Client: What surface does the binder cover? The target is a DUF6624 domain-containing protein from Xanthomonas, possibly just one domain of it.

Target sequence: MDACPGAAKFIQAQISRQLAAAPPKAPVVTDEAKRHRLLEHEEEDQRLYEQLASGGVNPTTLKELQARNLRYLHKELGHAVSIPSIDEVGRDGLAALWLLIQHANGDIELQSKALKKFEPMVKSGEIDASKFALLSDRVLLASGKPQRFGSQLLSLTTGEPLDLGKV

Starting 76-residue minibinder: MSKKLEEIIKKAGRFRVGGSTISAEELISIIEEVLEEVDPSSDELWQAVFDVLKKNGYKVDADLLNFVVDLVKRSR

This is the structural model for those sequences.
Amino acid sequence: MDACPGAAKFIQAQISRQLAAAPPKAPVVTDEAKRHRLLEHEEEDQRLYEQLASGGVNPTTLKELQARNLRYLHKELGHAVSIPSIDEVGRDGLAALWLLIQHANGDIELQSKALKKFEPMVKSGEIDASKFALLSDRVLLASGKPQRFGSQLLSLTTGEPLDLGKV
Amino acid sequence: MSKKLEEIIKKAGRFRVGGSTISAEELISIIEEVLEEVDPSSDELWQAVFDVLKKNGYKVDADLLNFVVDLVKRSR
Repeated sequence: MDACPGAAKFIQAQISRQLAAAPPKAPVVTDEAKRHRLLEHEEEDQRLYEQLASGGVNPTTLKELQARNLRYLHKELGHAVSIPSIDEVGRDGLAALWLLIQHANGDIELQSKALKKFEPMVKSGEIDASKFALLSDRVLLASGKPQRFGSQLLSLTTGEPLDLGKV
Repeated sequence: MSKKLEEIIKKAGRFRVGGSTISAEELISIIEEVLEEVDPSSDELWQAVFDVLKKNGYKVDADLLNFVVDLVKRSR
């Protein structure tokens, strides 16, 4: 798998800019119902994820949770994977959406479409660059081929992309 | 397992997923062990992945479980 140092530098530069800059202003939430649905699904997801780590839930329960969350994502976002703006659902609603998509590992098409939509939102500060890099690493690995941007985000295990020689 | 996926995993070297770090070699071995026990479409896939990861000494959180299940499903 080939890594491109230019994209890795881009992501590191975005992470650095986001850490150094003040957060964007809190947006006006114009779709409170959608925001609440996102937050409720995130809360359930995180609660059950924590219960697995402590032994309080079995793997079949997480499989069922993922199936429910995936159905919800398809209903909420549609086939086009329409990502709501931070003005529509707030920073917390958008972060919840990212988490649910991150956990939708069995649906590479949904994750890939979401990545394309999230990319400009990294530059605007609506999506954390570190979150984008994490999702991109999973999608790239799962897709088995370099995407234009995603091939540069192969791993964060060392804090740098894997260097497979010059790219 | 697909040769393309295997090559991608090997080139990555190691993975940080949830609270765990897993080497490419061990990840490939785990995927192959799961595939020997269950078909990727099986209702038992999630339990098999969980059991194989625990047998290999991992504290299995949901991120690690999801990651390996996804790779097993895509290993074809």

Consultant: The site spans several helices and neighboring loops, mixing hydrophobic side chains with polar and charged ones. Every structure and binding effect here is a computer prediction, not a measurement. The starting design cannot be placed reliably on the target. Each variant is built on the incumbent, the best design so far, and compared with it.

Client: What does D63H do in the binder's fourth helix?

Consultant: It outperforms the start in silico and becomes the incumbent. The aspartate had no dependable placement, whereas the histidine rests against target Y49. A largely uncharged ring plausibly suits that aromatic neighbor better than a carboxylate does.

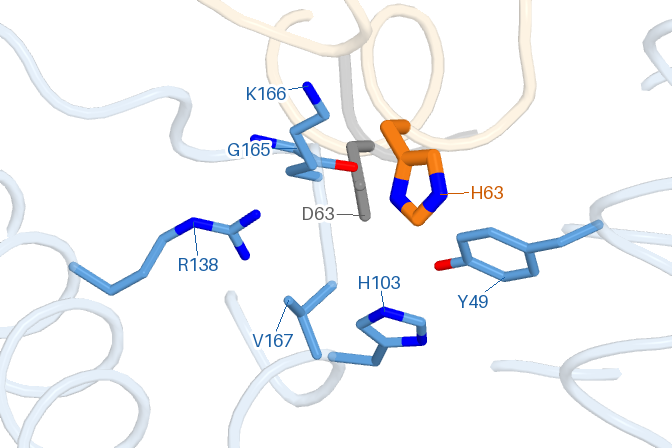
D63H near target Y49, H103 and R138, with the old side chain gray, the new one orange and target residues blue. Throughout, dashed lines are the polar contacts of just the one model drawn; the description keeps to bonds found in a majority of the models.

Client: And I8V, in the first helix?

Consultant: Predicted binding is essentially unchanged, so the incumbent stays. Neither isoleucine nor valine touches the target consistently in this pose, which probably explains why removing a carbon matters so little.

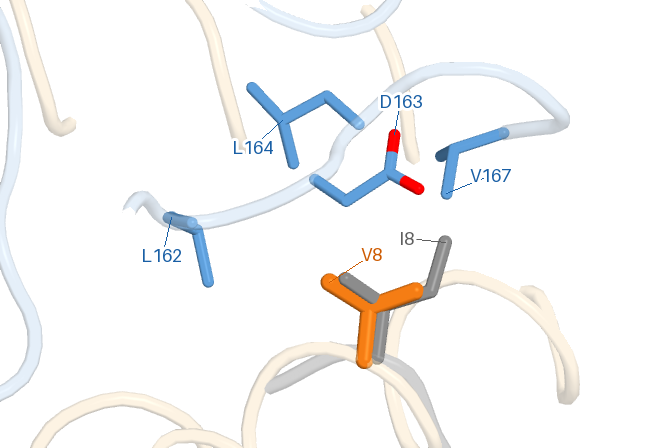
I8V with target L162, D163 and L164, the old binder laid onto the new pose.

Client: How does A62L fare in the fourth helix?

Consultant: It brings a large predicted loss and is dropped. The binder's alanine nestles against target Y49 and L62, but with leucine the complex becomes uncertain. The spot is hydrophobic, yet it appears to have room only for something small.

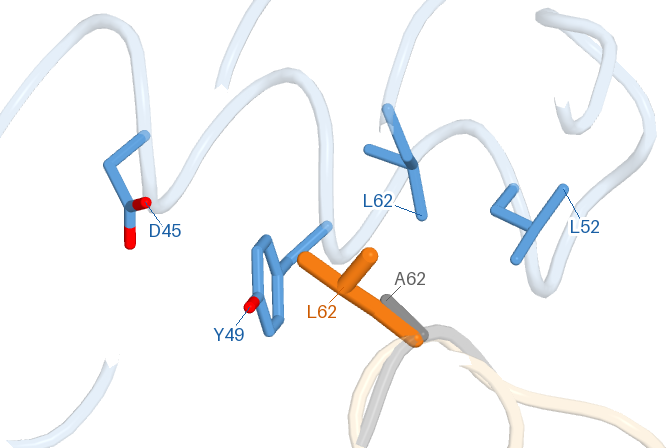
A62L with target Y49, L52 and L62, the variant laid onto the earlier design's pose.

Client: What about G18I, H63E, N66D and K73E together?

Consultant: The set underperforms in silico and is discarded. Binder G18, in a loop, and K73, in the fourth helix, had no consistent target contact. In that same helix, H63 lay against target Y49 and N66 hydrogen-bonded to target Q66. The variant has no reliable placement. Acids at those contact positions may be unwelcome, but no single mutation can be blamed.

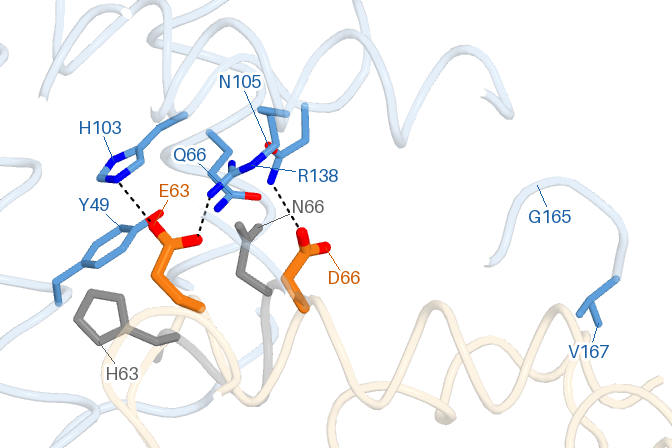
N66D and H63E near target Y49, Q66, N105 and R138.

Client: What happens with R74Q, near the end of the fourth helix?

Consultant: It is predicted to boost binding and is carried forward. Glutamine keeps the arginine's hydrogen bond to the backbone of target A142 and also settles against that residue. The binder shifts, bringing its I8 onto target K145 and P146, and its F15 onto target Q152. The shorter, neutral side chain may allow a closer fit.

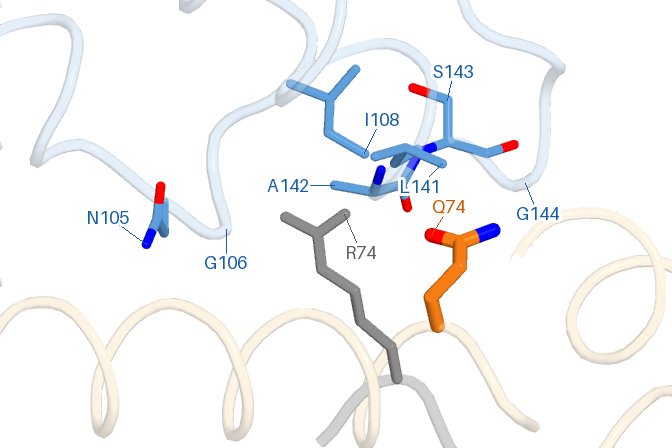
R74Q near target I108, L141 and A142.

Client: And E32K in the second helix?

Consultant: That is a predicted loss, so glutamate stays. Neither side chain engages the target steadily. Elsewhere, binder R14 and L65 gain contact with target L156 and L62, respectively, while binder I8 leaves target P146 and hydrogen bonds to target K63 and N105 disappear. The contacts do not reveal how this charge reversal causes those changes.

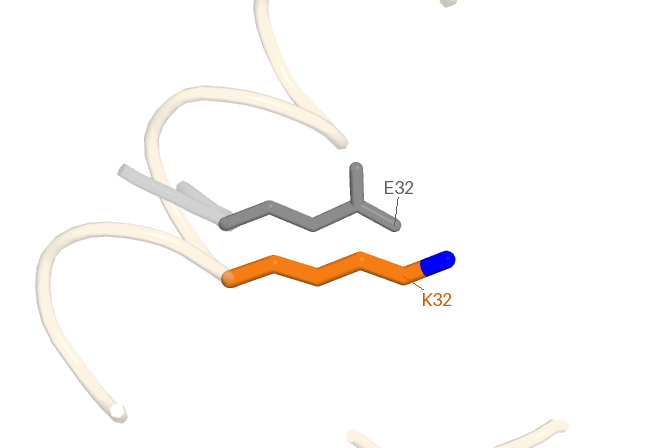
E32K, with no target residue close enough to draw.

Client: How about combining K4E, F15I, T21P and Q47D?

Consultant: The combination underperforms badly in silico and is not kept. Binder K4, in the first helix, grazed target G144. F15, on the first strand, lay against target L141 and Q152, and Q47, in the third helix, against target P59. T21, on the second strand, had no regular contact. Afterward, the binder's position is unresolved. Losing the ring, putting proline in a strand or adding acids could each hurt, and their effects cannot be separated.

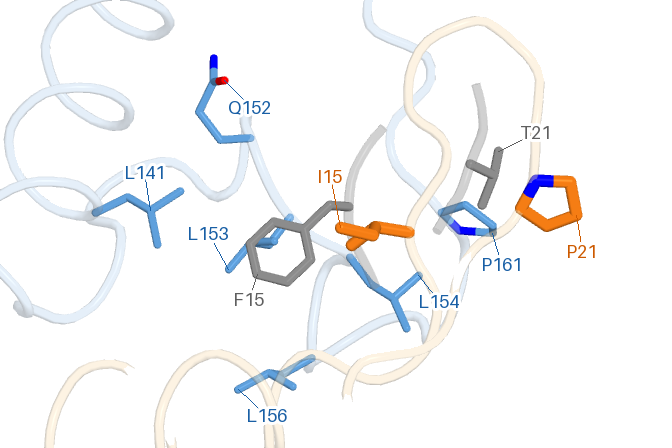
F15I and T21P near target L141, Q152 and L153.

Client: What does N66L do in the fourth helix?

Consultant: It is predicted to diminish binding sharply, so asparagine remains. In the incumbent, binder N66 hydrogen-bonds to target Y49 and N105 and sits snugly against the latter. With leucine, no trustworthy complex emerges. Its side chain is similar in size but cannot hydrogen-bond, which likely leaves those polar groups unsatisfied.

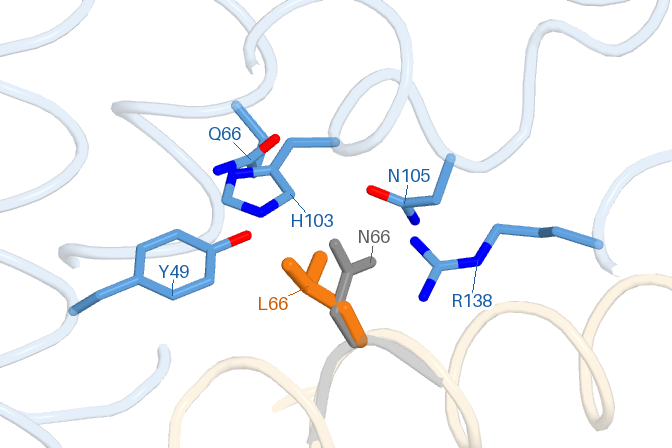
N66L near target Y49, N105 and R138.

Client: And D61M, in the loop before that helix?

Consultant: The result is a large predicted loss, and the incumbent stands. The aspartate only brushed target L52 and A53, yet with methionine the docking becomes uncertain. Such light contact explains little. Aspartate often caps the start of a helix, so it may be supporting the binder's own shape.

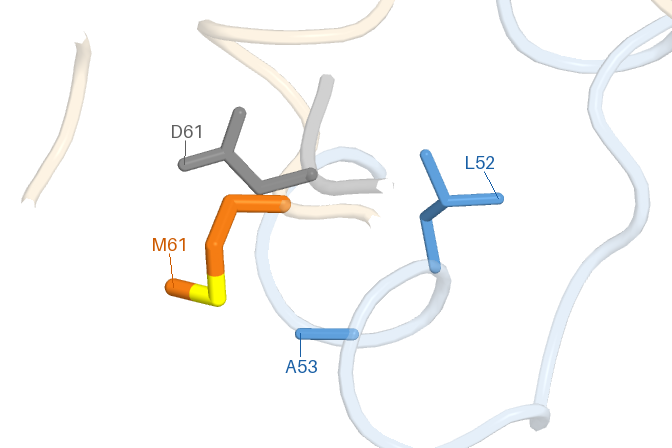
D61M beside target L52 and A53.

Client: What comes of F15S on the first strand?

Consultant: It underperforms in silico and is set aside. Phenylalanine covered target L141 and Q152, whereas serine merely skims target L153. The binder shifts, its A12 meeting L153, its N66 fitting less closely against target N105 and its F67 leaving target R138. A small polar side chain presumably cannot fill the ring's space.

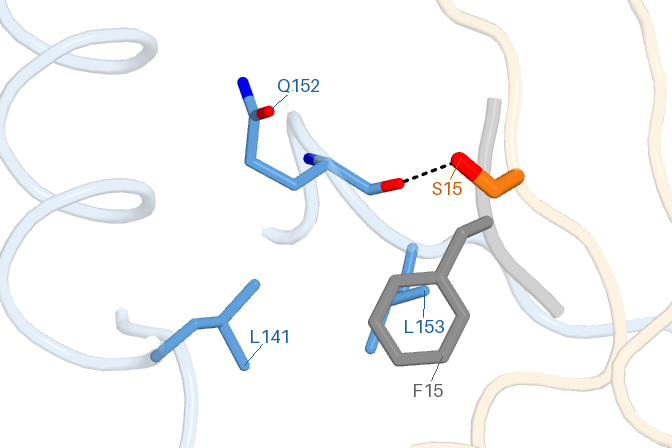
F15S with target L141, Q152 and L153.

Client: What does I8V do on the present incumbent?

Consultant: Here it yields a predicted gain and is adopted. Isoleucine lay along target G144, K145 and P146. Valine keeps the latter two and exchanges G144 for L141. Binder K11 also gains a salt bridge to target D2, and binder N66 a hydrogen bond to target R138. The earlier neutral result came before R74Q brought this position onto the target, where the smaller hydrophobic side chain seems to fit better.

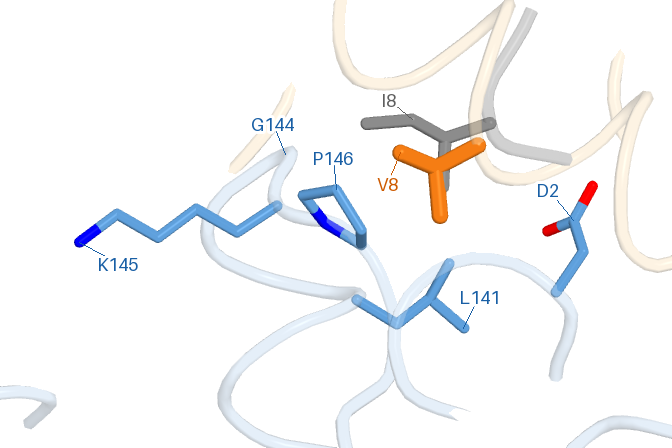
I8V near target L141, K145 and P146.

Client: And F15L, on the first strand?

Consultant: It is predicted to diminish binding greatly, so phenylalanine stays. Leucine retains target Q152 but trades L141 for L153, which binder A12 also reaches. Binder N66 and F67 both lose target R138, and the backbone of binder G19 loses its hydrogen bond to target D163. Serine also gave up L141, so the ring's shape and reach seem to matter beyond hydrophobicity alone.

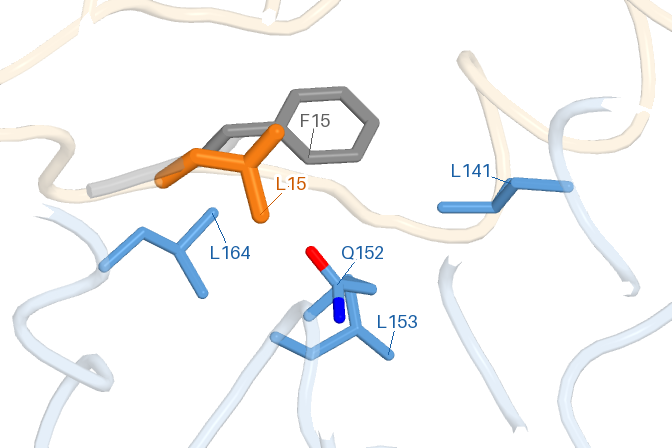
F15L with target L141, Q152, L153 and L164.

Client: What about K10R and K11E in the first helix, with E26D and E32K in the second?

Consultant: Together they outperform the incumbent in silico and replace it. Binder position 11 gives up its salt bridge to target D2 and lies against target M1 instead. The other mutated positions have no steady target contact before or after. The backbones of binder D43 and N66 lose hydrogen bonds to target K63 and N105, respectively. These contacts do not explain the gain, and no mutation earns individual credit. E32K alone was unfavorable earlier, so either context matters or its companions outweigh it.

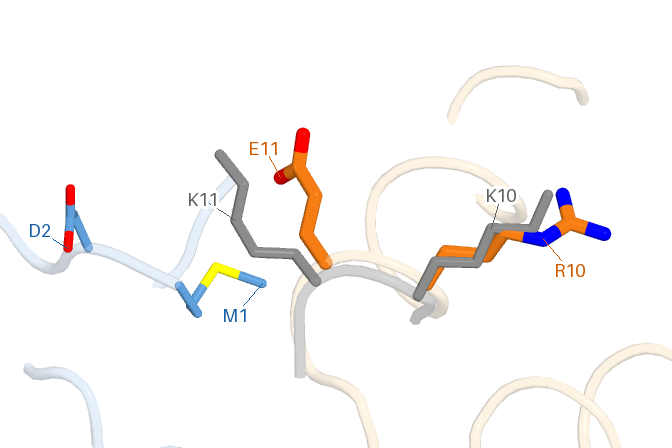
K11E and K10R near target M1 and D2.

Client: How does V34A fare in the second helix?

Consultant: It produces a large predicted loss and is rejected. Neither residue contacts the target consistently. Although the backbone of binder N66 regains its bond to target N105, binder R16 and G18 lose their hold on target D163, and R16 its backbone pairing with target L164. Valine may support the binder's core and thereby position that strand and loop.

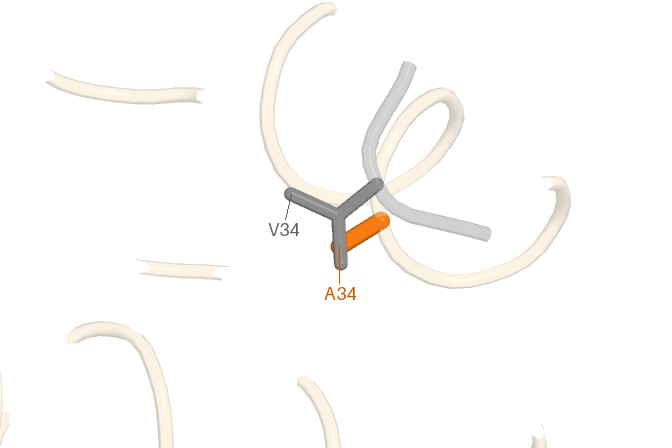
V34A, with no target residue near enough to show.

Client: And S2N, at the binder's flexible-looking N-terminal end?

Consultant: The variant underperforms by a wide margin in silico, leaving the incumbent in place. Neither serine nor asparagine makes lasting target contact from this loop. Binder N66 swaps its hydrogen bond to target R138 for one to target Q66, but the contacts leave so large an effect unexplained.

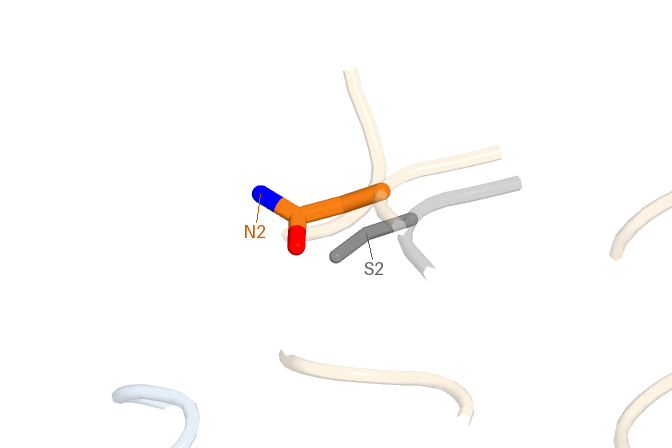
S2N, with no target residue within drawing range.

Client: Which design comes out best overall?

Consultant: The one carrying I8V, K10R, K11E, E26D, E32K, D63H and R74Q. It far outperforms the start in silico, and its interface is modelled with confidence.

Final sequence: MSKKLEEVIREAGRFRVGGSTISAEDLISIIKEVLEEVDPSSDELWQAVFDVLKKNGYKVDAHLLNFVVDLVKQSR

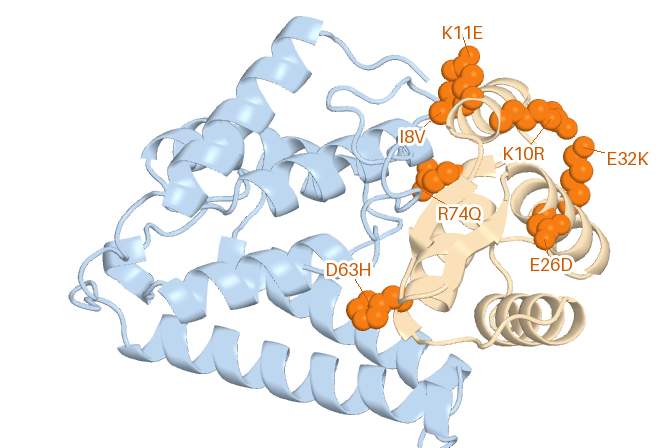
The whole final complex, with the target pale blue, the binder pale orange and side chains that differ from the start as orange spheres.

Client: What does this target want from a binder?

Consultant: The predictions favor a fourth helix with a small residue at 62 against target Y49 and L52, histidine at 63 beside Y49, and asparagine at 66 hydrogen-bonding to Y49, N105 and R138. Glutamine is preferred to arginine at 74, by target A142. Around target L141, they favor a compact valine at binder position 8 and phenylalanine at 15.

Other modelled contacts were not tested individually. Binder W46, F50 and L65 cover the hydrophobic patch around target P59, while binder F67 and L71 meet L141. Binder residues 16 to 19 follow target D163 and L164, with backbone hydrogen bonds. Salt bridges link binder R16 to target E160 and binder D43 to target K63.

The predictions argue against bulk at binder position 62, a hydrophobic replacement at 66 and losing the ring at 15. They also favor keeping binder S2, V34 and D61, which matter despite having little or no contact with the target.